# A minibinder against interleukin-18

A phenylalanine on an edge strand of interleukin-18, an inflammatory cytokine, marks this site: the modelled binder pairs with its backbone and packs against its ring. The structures and binding effects here are all model predictions, and experiments might show something different.

Target sequence: MAAMSEDSCVNFKEMMFIDNTLYFIPEENGDLESDNFGRLHCTTAVIRNINDQVLFVDKRQPVFEDMTDIDQSASEPQTRLIIYMYKDSEVRGLAVTLSVKDSKMSTLSCKNKIISFEEMDPPENIDDIQSDLIFFQKRVPGHNKMEFESSLYEGHFLACQKEDDAFKLILKKKDENGDKSVMFTLTNLHQS

Starting binder: SLFNFPEDFTVLIQFPDGSEAFFTVEDMEIEEEYDEDNGIYIFDIELRLRNADGERFIFDAFALIQEEGDRLHILYLQGFLQRVDN

Computed backbone of the complex, before any changes:
Amino acid sequence: MAAMSEDSCVNFKEMMFIDNTLYFIPEENGDLESDNFGRLHCTTAVIRNINDQVLFVDKRQPVFEDMTDIDQSASEPQTRLIIYMYKDSEVRGLAVTLSVKDSKMSTLSCKNKIISFEEMDPPENIDDIQSDLIFFQKRVPGHNKMEFESSLYEGHFLACQKEDDAFKLILKKKDENGDKSVMFTLTNLHQS
Amino acid sequence: SLFNFPEDFTVLIQFPDGSEAFFTVEDMEIEEEYDEDNGIYIFDIELRLRNADGERFIFDAFALIQEEGDRLHILYLQGFLQRVDN
């Protein structure tokens, strides 16, 4: 069996349910119109690694910490990740940027393969899909976990790595299948 | 919820090269969220599928669907089909 038969990622233009069959209709190659190449939507979430440690943005250095629900709430806005979603023509996952807003907006960057939150607004449009600000968010098959691949550094993913006495958010080349260091849980935050 | 699927149904996935794949559904999980301020549904869909040869697949789809009055527009729908060893 060829490896290509095991992975197929497709952008669909339509989903229909007719005569007890759910159809998924692909986007045509020539149908990519310019009216949808930009920001689609924005959500907020708490991000946790495989050990349920919470992503916490202290200044520019993102780290993961053990937090109770009370600690998490007391640590807003530094634990509230703003996830902007973008339309693109790639089939590598949902294009996103990740930001936190304290007094100013800071956006996650992987410039030179170094992870930091930089004081800047996320882009409104994707001018270049290969960007130190753009990540492809994709669900891990069979798991309720997400992976984030750098759009600029192919094969490199956001990961949690213990360095000295801290658990840091880094960019790393994904190990073979089952690399849990690149897996995260998103808990959606609704403004009530 | 926006979708009410029957207990037993089939799935047909068309690919950009013009080929198709047909499946029966063994299991389905749908997580639905609604952003009331923007009129946007957010779906995270996982289907466990089986083809006629008995091969098993996982199909993960993520959808953003905008509600405009009485109509629905698909803003984004990407699916990932992976064969599983079983």

That residue is target Phe24. The binder's first strand runs along target Asn20 to Phe24, and its fifth along target Ser8 to Phe12. Each step makes several substitutions in the working design, the best binder so far. Substituted residues always belong to the binder.

Step 1. Pro6 goes to Ala, Glu29 to Met, Glu33 to Gln and Leu77 to Tyr. Pro6 rests on target Phe17, Glu29 grazes target Arg139, and Glu33 hydrogen-bonds to target Asn188. Leu77 pairs with the backbone of target Phe12 and packs against that residue and Phe24. The predicted effect on binding is strongly unfavorable. The variant cannot be placed reliably on the target. Tyrosine may be too bulky and polar between the phenylalanines, though the other substitutions could contribute.

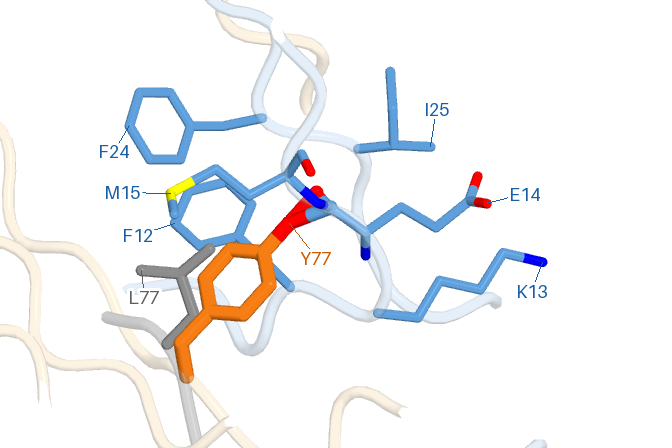
Leu77 to Tyr near target Phe12, Met15 and Phe24, with the old side chain gray, the new one orange and the target blue. Dashes in these pictures mark polar contacts in a single prediction; the text follows the consensus of the predictions, so the two can differ.

Step 2. Gly79 goes to Glu, Phe80 to Ile and Arg83 to Thr. Gly79 pairs with the backbone of target Val10, Phe80 covers target Asp7, Ser8, Cys9 and Pro141, and Arg83 touches target Glu6. In predicted binding, the advantage goes to the working design by a wide margin. No dependable complex emerges. A charged side chain in place of glycine could crowd the paired strands.

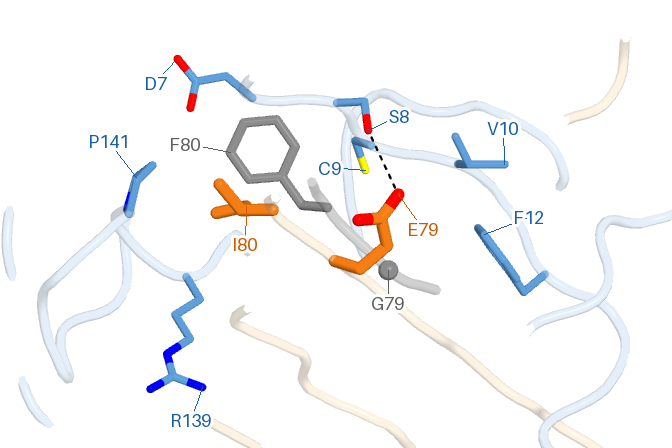
Phe80 to Ile and Gly79 to Glu near target Cys9, Val10 and Pro141.

Step 3. Ser19 goes to Arg, Phe80 to Arg and Gln82 to Thr. Ser19 has no regular contact, Phe80 lies over target Asp7 to Cys9 and Pro141, and Gln82 also meets that proline. One would expect this variant to bind more tightly than the working design. Arg80 keeps most of the packing and forms a salt bridge with target Asp7, despite the nearby positive charge of Lys138. Thr82 still touches target Pro141, while Arg19 stays clear. Arginine's long stem and charged tip plausibly suit this partly acidic patch. The variant becomes the working design.

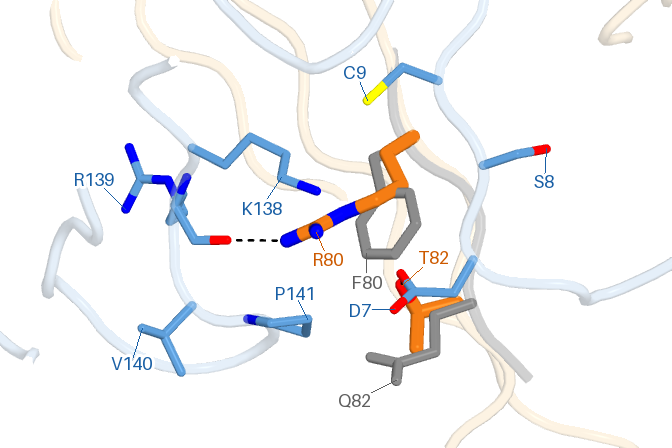
Phe80 to Arg and Gln82 to Thr near target Asp7, Lys138 and Pro141.

Step 4. Leu12 goes to Tyr, Asp44 to Tyr and Ile74 to Trp. Leu12 pairs with target Leu22 and Phe24 and packs on Tyr23, Asp44 forms a salt bridge with target Arg139, and Ile74 touches target Glu14. Introducing these substitutions is predicted to lower binding sharply. The rings reach further, Tyr12 to target Ile25, Tyr44 to target Gln137 and Met146, and Trp74 to target Met15. However, the salt bridges from binder positions 44 and 60 to target Arg139 disappear. Binder Glu29 supplies another, so charge may be only part of the explanation.

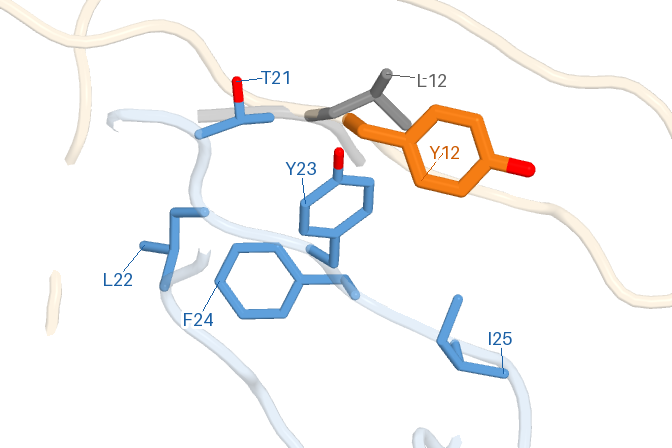
Leu12 to Tyr beside target Tyr23 and Ile25.

Step 5. Asp8 goes to Arg, Phe15 to Pro and Leu75 to Glu. The Asp8 backbone hydrogen-bonds to target Asn20, Phe15 brushes target Val10 and Pro26, and Leu75 lies just within reach of target Leu40 and Lys87. Predicted affinity falls relative to the working design. Arg8 keeps the bond, Pro15 touches target Ala3, and Glu75 stays peripheral. The contacts explain little; losing two large hydrophobic side chains may unsettle the binder itself.

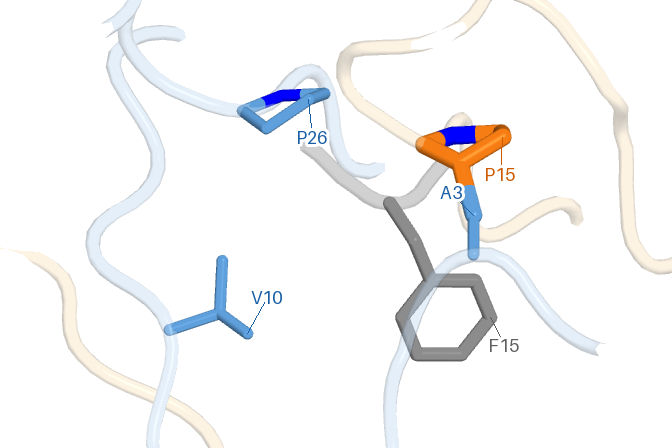
Phe15 to Pro near target Ala3, Val10 and Pro26.

Step 6. Ile40 goes to Val, Asp60 to Ala and Arg80 to Pro. Ile40 leans on target His41, Asp60 forms a salt bridge with target Arg139, and Arg80 spans target Asp7, Cys9 and Pro141. For binding, the combination is computed to be unfavorable. Val40 keeps its contact, but Ala60 loses touch and Pro80 retains only target Cys9. The lost salt bridges and packing probably cost something, and proline fits poorly in a strand.

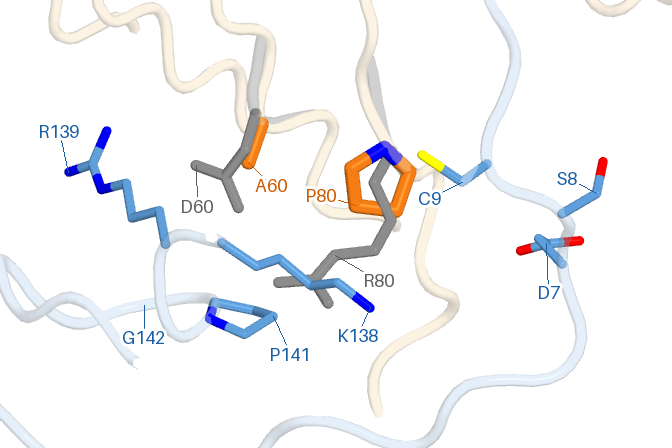
Arg80 to Pro and Asp60 to Ala near target Asp7, Cys9 and Arg139.

Step 7. Phe62 goes to Tyr, Tyr76 to Met, Leu77 to Phe and Thr82 to Ala. Phe62 packs against target Met85 and Leu94, Tyr76 against target Leu40 and Leu94, Leu77 against target Phe12 and Phe24, and Thr82 against target Pro141. The modelled binding comparison favors the working design. Phe77 adds target Met15 and Met76 keeps its partners, but Tyr62 leaves target Met85 and Ala82 leaves Pro141. Those losses may outweigh the extra reach.

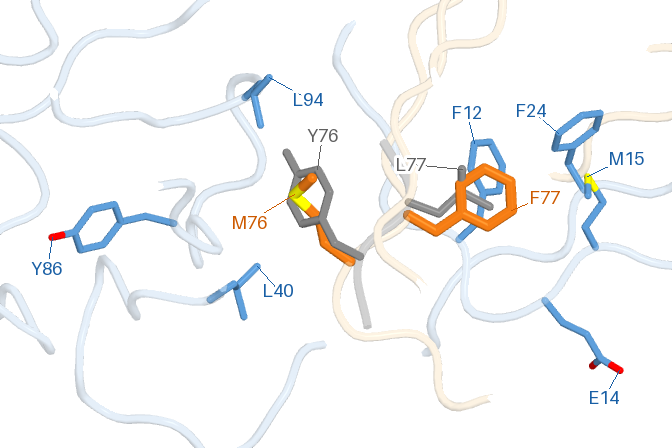
Leu77 to Phe and Tyr76 to Met among target Phe12, Phe24, Leu40 and Leu94.

Step 8. Phe15 goes to Leu, Ile40 to Asn and Leu77 to Trp. Phe15 skims target Val10 and Pro26, Ile40 touches target His41, and Leu77 sits against target Phe12 and Phe24. One would expect much weaker binding than with the working design. The variant finds no convincing placement. Every aromatic tried at binder position 77 has accompanied a decline, which suggests limited room, although none was tested alone.

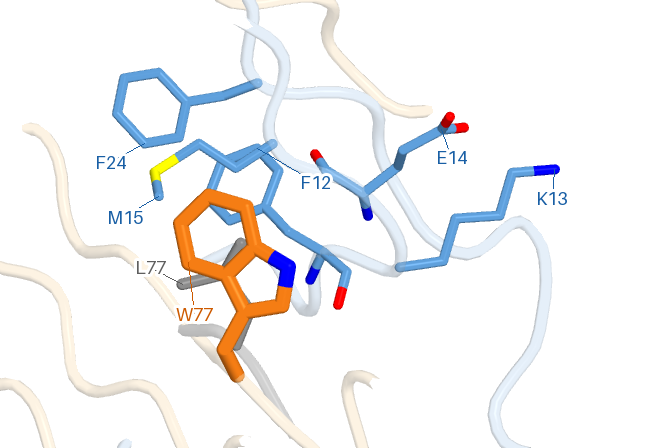
Leu77 to Trp beside target Phe12, Met15 and Phe24.

Step 9. Val11 goes to Tyr, Gln14 to Trp, Phe57 to Met and Gly79 to Tyr. Val11 packs on target Phe24, while Gln14 pairs with its backbone and touches target Ile25 and Pro26. Phe57 has no lasting contact, and Gly79 pairs with target Val10. Introducing this set is expected to reduce binding greatly. The arrangement of the complex becomes uncertain, perhaps because large rings crowd both pairing strands.

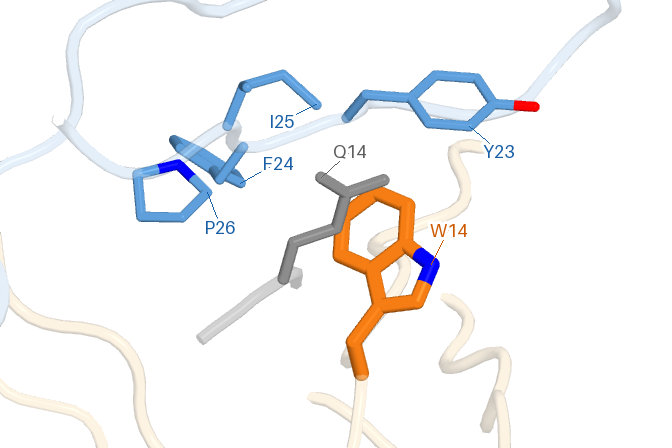
Gln14 to Trp near target Phe24, Ile25 and Pro26, with the variant overlaid on the earlier design's pose.

Step 10. Ile40 goes to Ala, Phe62 to Tyr and Arg83 to Leu. Ile40 meets target His41, Phe62 covers target Met85 and Leu94, and Arg83 grazes target Ser5. Computed affinity drops below that of the working design. Tyr62 keeps both partners this time, and Leu83 brushes target Glu6. Ala40 no longer reaches target His41, which also loses its hydrogen bond from binder Asp35. Thinner coverage there could contribute, as could a hydroxyl on a hydrophobic patch.

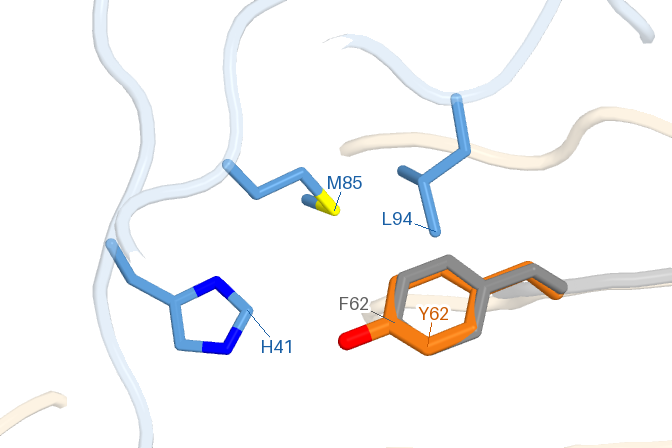
Phe62 to Tyr near target His41, Met85 and Leu94.

Step 11. Ile40 goes to Val, Asp60 to Glu, Phe62 to Ile and Arg80 to Leu. The old residues engage, respectively, target His41, Arg139, the Met85 and Leu94 patch, and Asp7, Cys9 and Pro141. The predicted effect on binding is very unfavorable. Val40 keeps its contact and Glu60 its salt bridge. Ile62 loses target Met85, while Leu80 loses target Pro141 and the salt bridge to Asp7. Both side chains may be too short to span their patches.

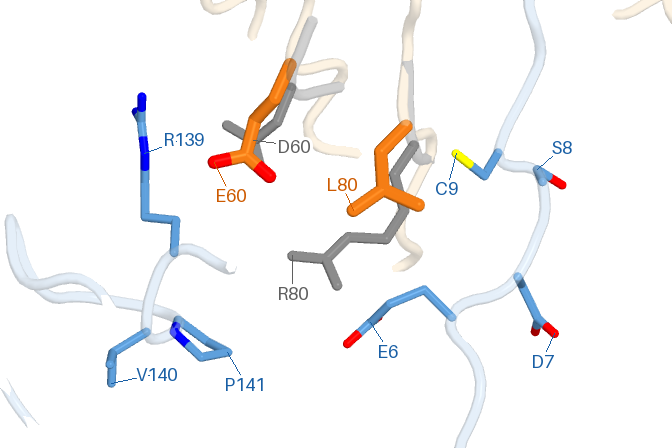
Arg80 to Leu and Asp60 to Glu near target Asp7, Arg139 and Pro141.

Step 12. Leu2 goes to Val, Asp8 to Glu, Asn38 to Asp and Ile42 to Gln. Leu2 has no consistent contact, the Asp8 backbone bonds to target Asn20, Asn38 grazes target His41, and Ile42 packs against it. In predicted binding, the advantage goes to the variant. Glu8 keeps the bond, Val2 and Asp38 remain peripheral, and Gln42 lightly touches target His41, Thr43, Met85 and Asn188. Glutamine may suit this largely polar rim, but the contacts offer no clear explanation. All four substitutions enter the working design.

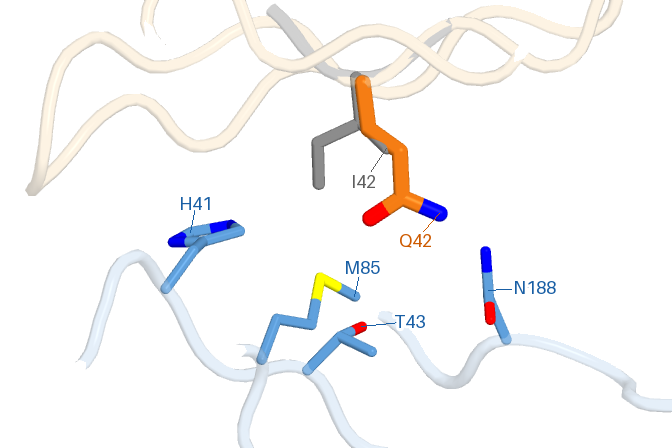
Ile42 to Gln near target His41, Thr43, Met85 and Asn188.

Step 13. Gln14 goes to Met, Pro16 to Trp, Gln42 to Asn and Leu75 to Trp. Gln14 packs on target Ile25 and Pro26, and Pro16 on target Val10 and Pro26. Gln42 skims the rim around target His41, and Leu75 grazes target Leu40 and Lys87. One would expect this variant to bind far more weakly. Met14 keeps the backbone pairing but loses target Ile25, and Trp16 only brushes target Pro26 and Asn29. Asn42 reaches less of the rim, while Trp75 packs on target Leu40. A looser fit at the end of the binder's first strand is a plausible cause.

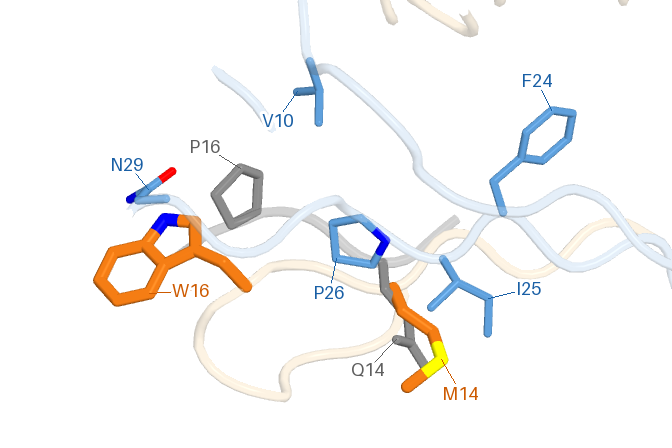
Gln14 to Met and Pro16 to Trp near target Val10, Ile25 and Pro26.

Step 14. Thr10 goes to Ser, Asp44 to Glu and Glu46 to Arg. Thr10 pairs with target Asn20 and Leu22 and hydrogen-bonds to Thr21. Asp44 forms a salt bridge with target Arg139, which Glu46 grazes. Introducing these substitutions is predicted to leave binding roughly intact. Ser10 preserves the pairing, and Glu44 loses the salt bridge while binder Glu29 gains one. Arg46 bonds to the backbone of target Val140 and His143 but brings positive charge close to Arg139. Gains and losses seem to cancel, and the working design stays.

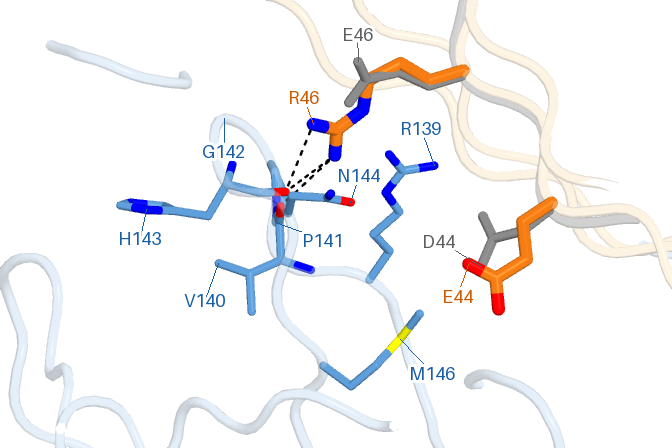
Glu46 to Arg and Asp44 to Glu near target Arg139, Val140 and His143.

Step 15. Glu8 goes to Gly, Arg80 to Phe and Thr82 to Gln. The Glu8 backbone bonds to target Asn20. Arg80 packs on target Asp7, Cys9 and Pro141 and now hydrogen-bonds to the Arg139 backbone, while Thr82 touches target Pro141. Predicted affinity stays about level. Gly8 keeps its bond, Phe80 covers target Asp7 to Cys9 and Pro141, and Gln82 reaches target Asp7 and Pro141. Restoring both starting residues has little apparent cost here, which cautions against crediting Arg80 alone for step 3. The working design is unchanged.

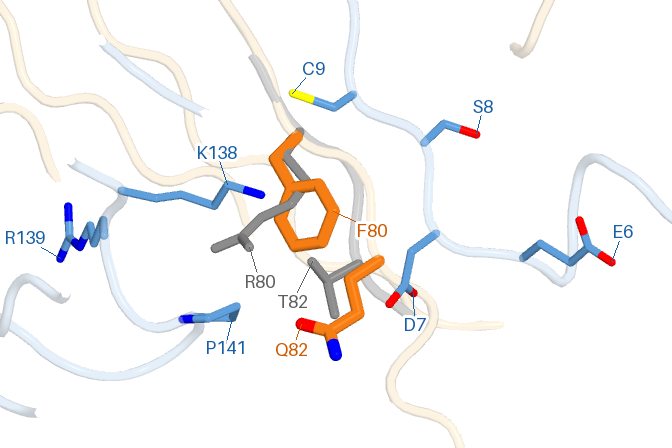
Arg80 to Phe and Thr82 to Gln near target Asp7, Cys9 and Pro141.

The best design comes from step 12 and includes the substitutions of step 3. It has a confidently modelled interface and is predicted to bind far better than the starting binder.

Final binder: SVFNFPEEFTVLIQFPDGREAFFTVEDMEIEEEYDEDDGIYQFDIELRLRNADGERFIFDAFALIQEEGDRLHILYLQGRLTRVDN

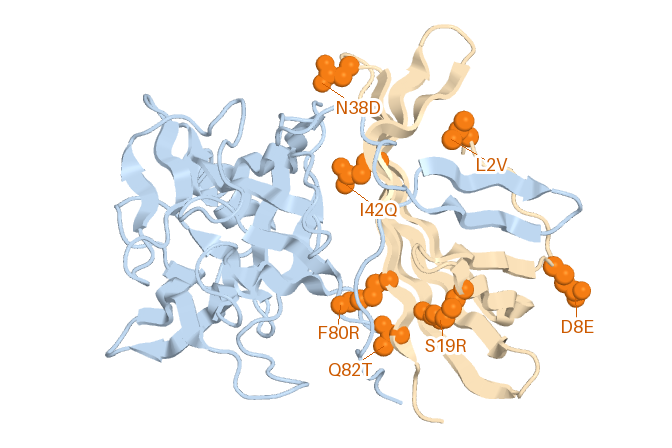
The final complex, with the target pale blue, the binder pale orange and side chains that differ from the start as orange spheres.

Since no substitution is tested alone, the preferences are inferences. The predictions favor keeping both strand pairings: binder Thr10, Leu12 and Gln14 along target Asn20 to Phe24, and binder Leu77 and Gly79 along target Phe12 and Val10. They favor glycine at binder position 79 and compact hydrophobic side chains at 11 and 77, with Phe59 helping to cover target Phe12 and Phe24. Binder Pro16 appears to suit target Pro26, Ile40 suits target His41, and Phe62 and Tyr76 suit the patch around target Leu94.

At binder position 80, the predictions favor arginine or phenylalanine, both able to span target Asp7 to Pro141. The better designs also keep an acidic side chain near target Arg139, while binder position 8 works through its backbone and looks permissive. The choices to avoid are larger rings on the pairing strands, shorter side chains at binder positions 40, 62 and 80, and replacement of binder Phe15.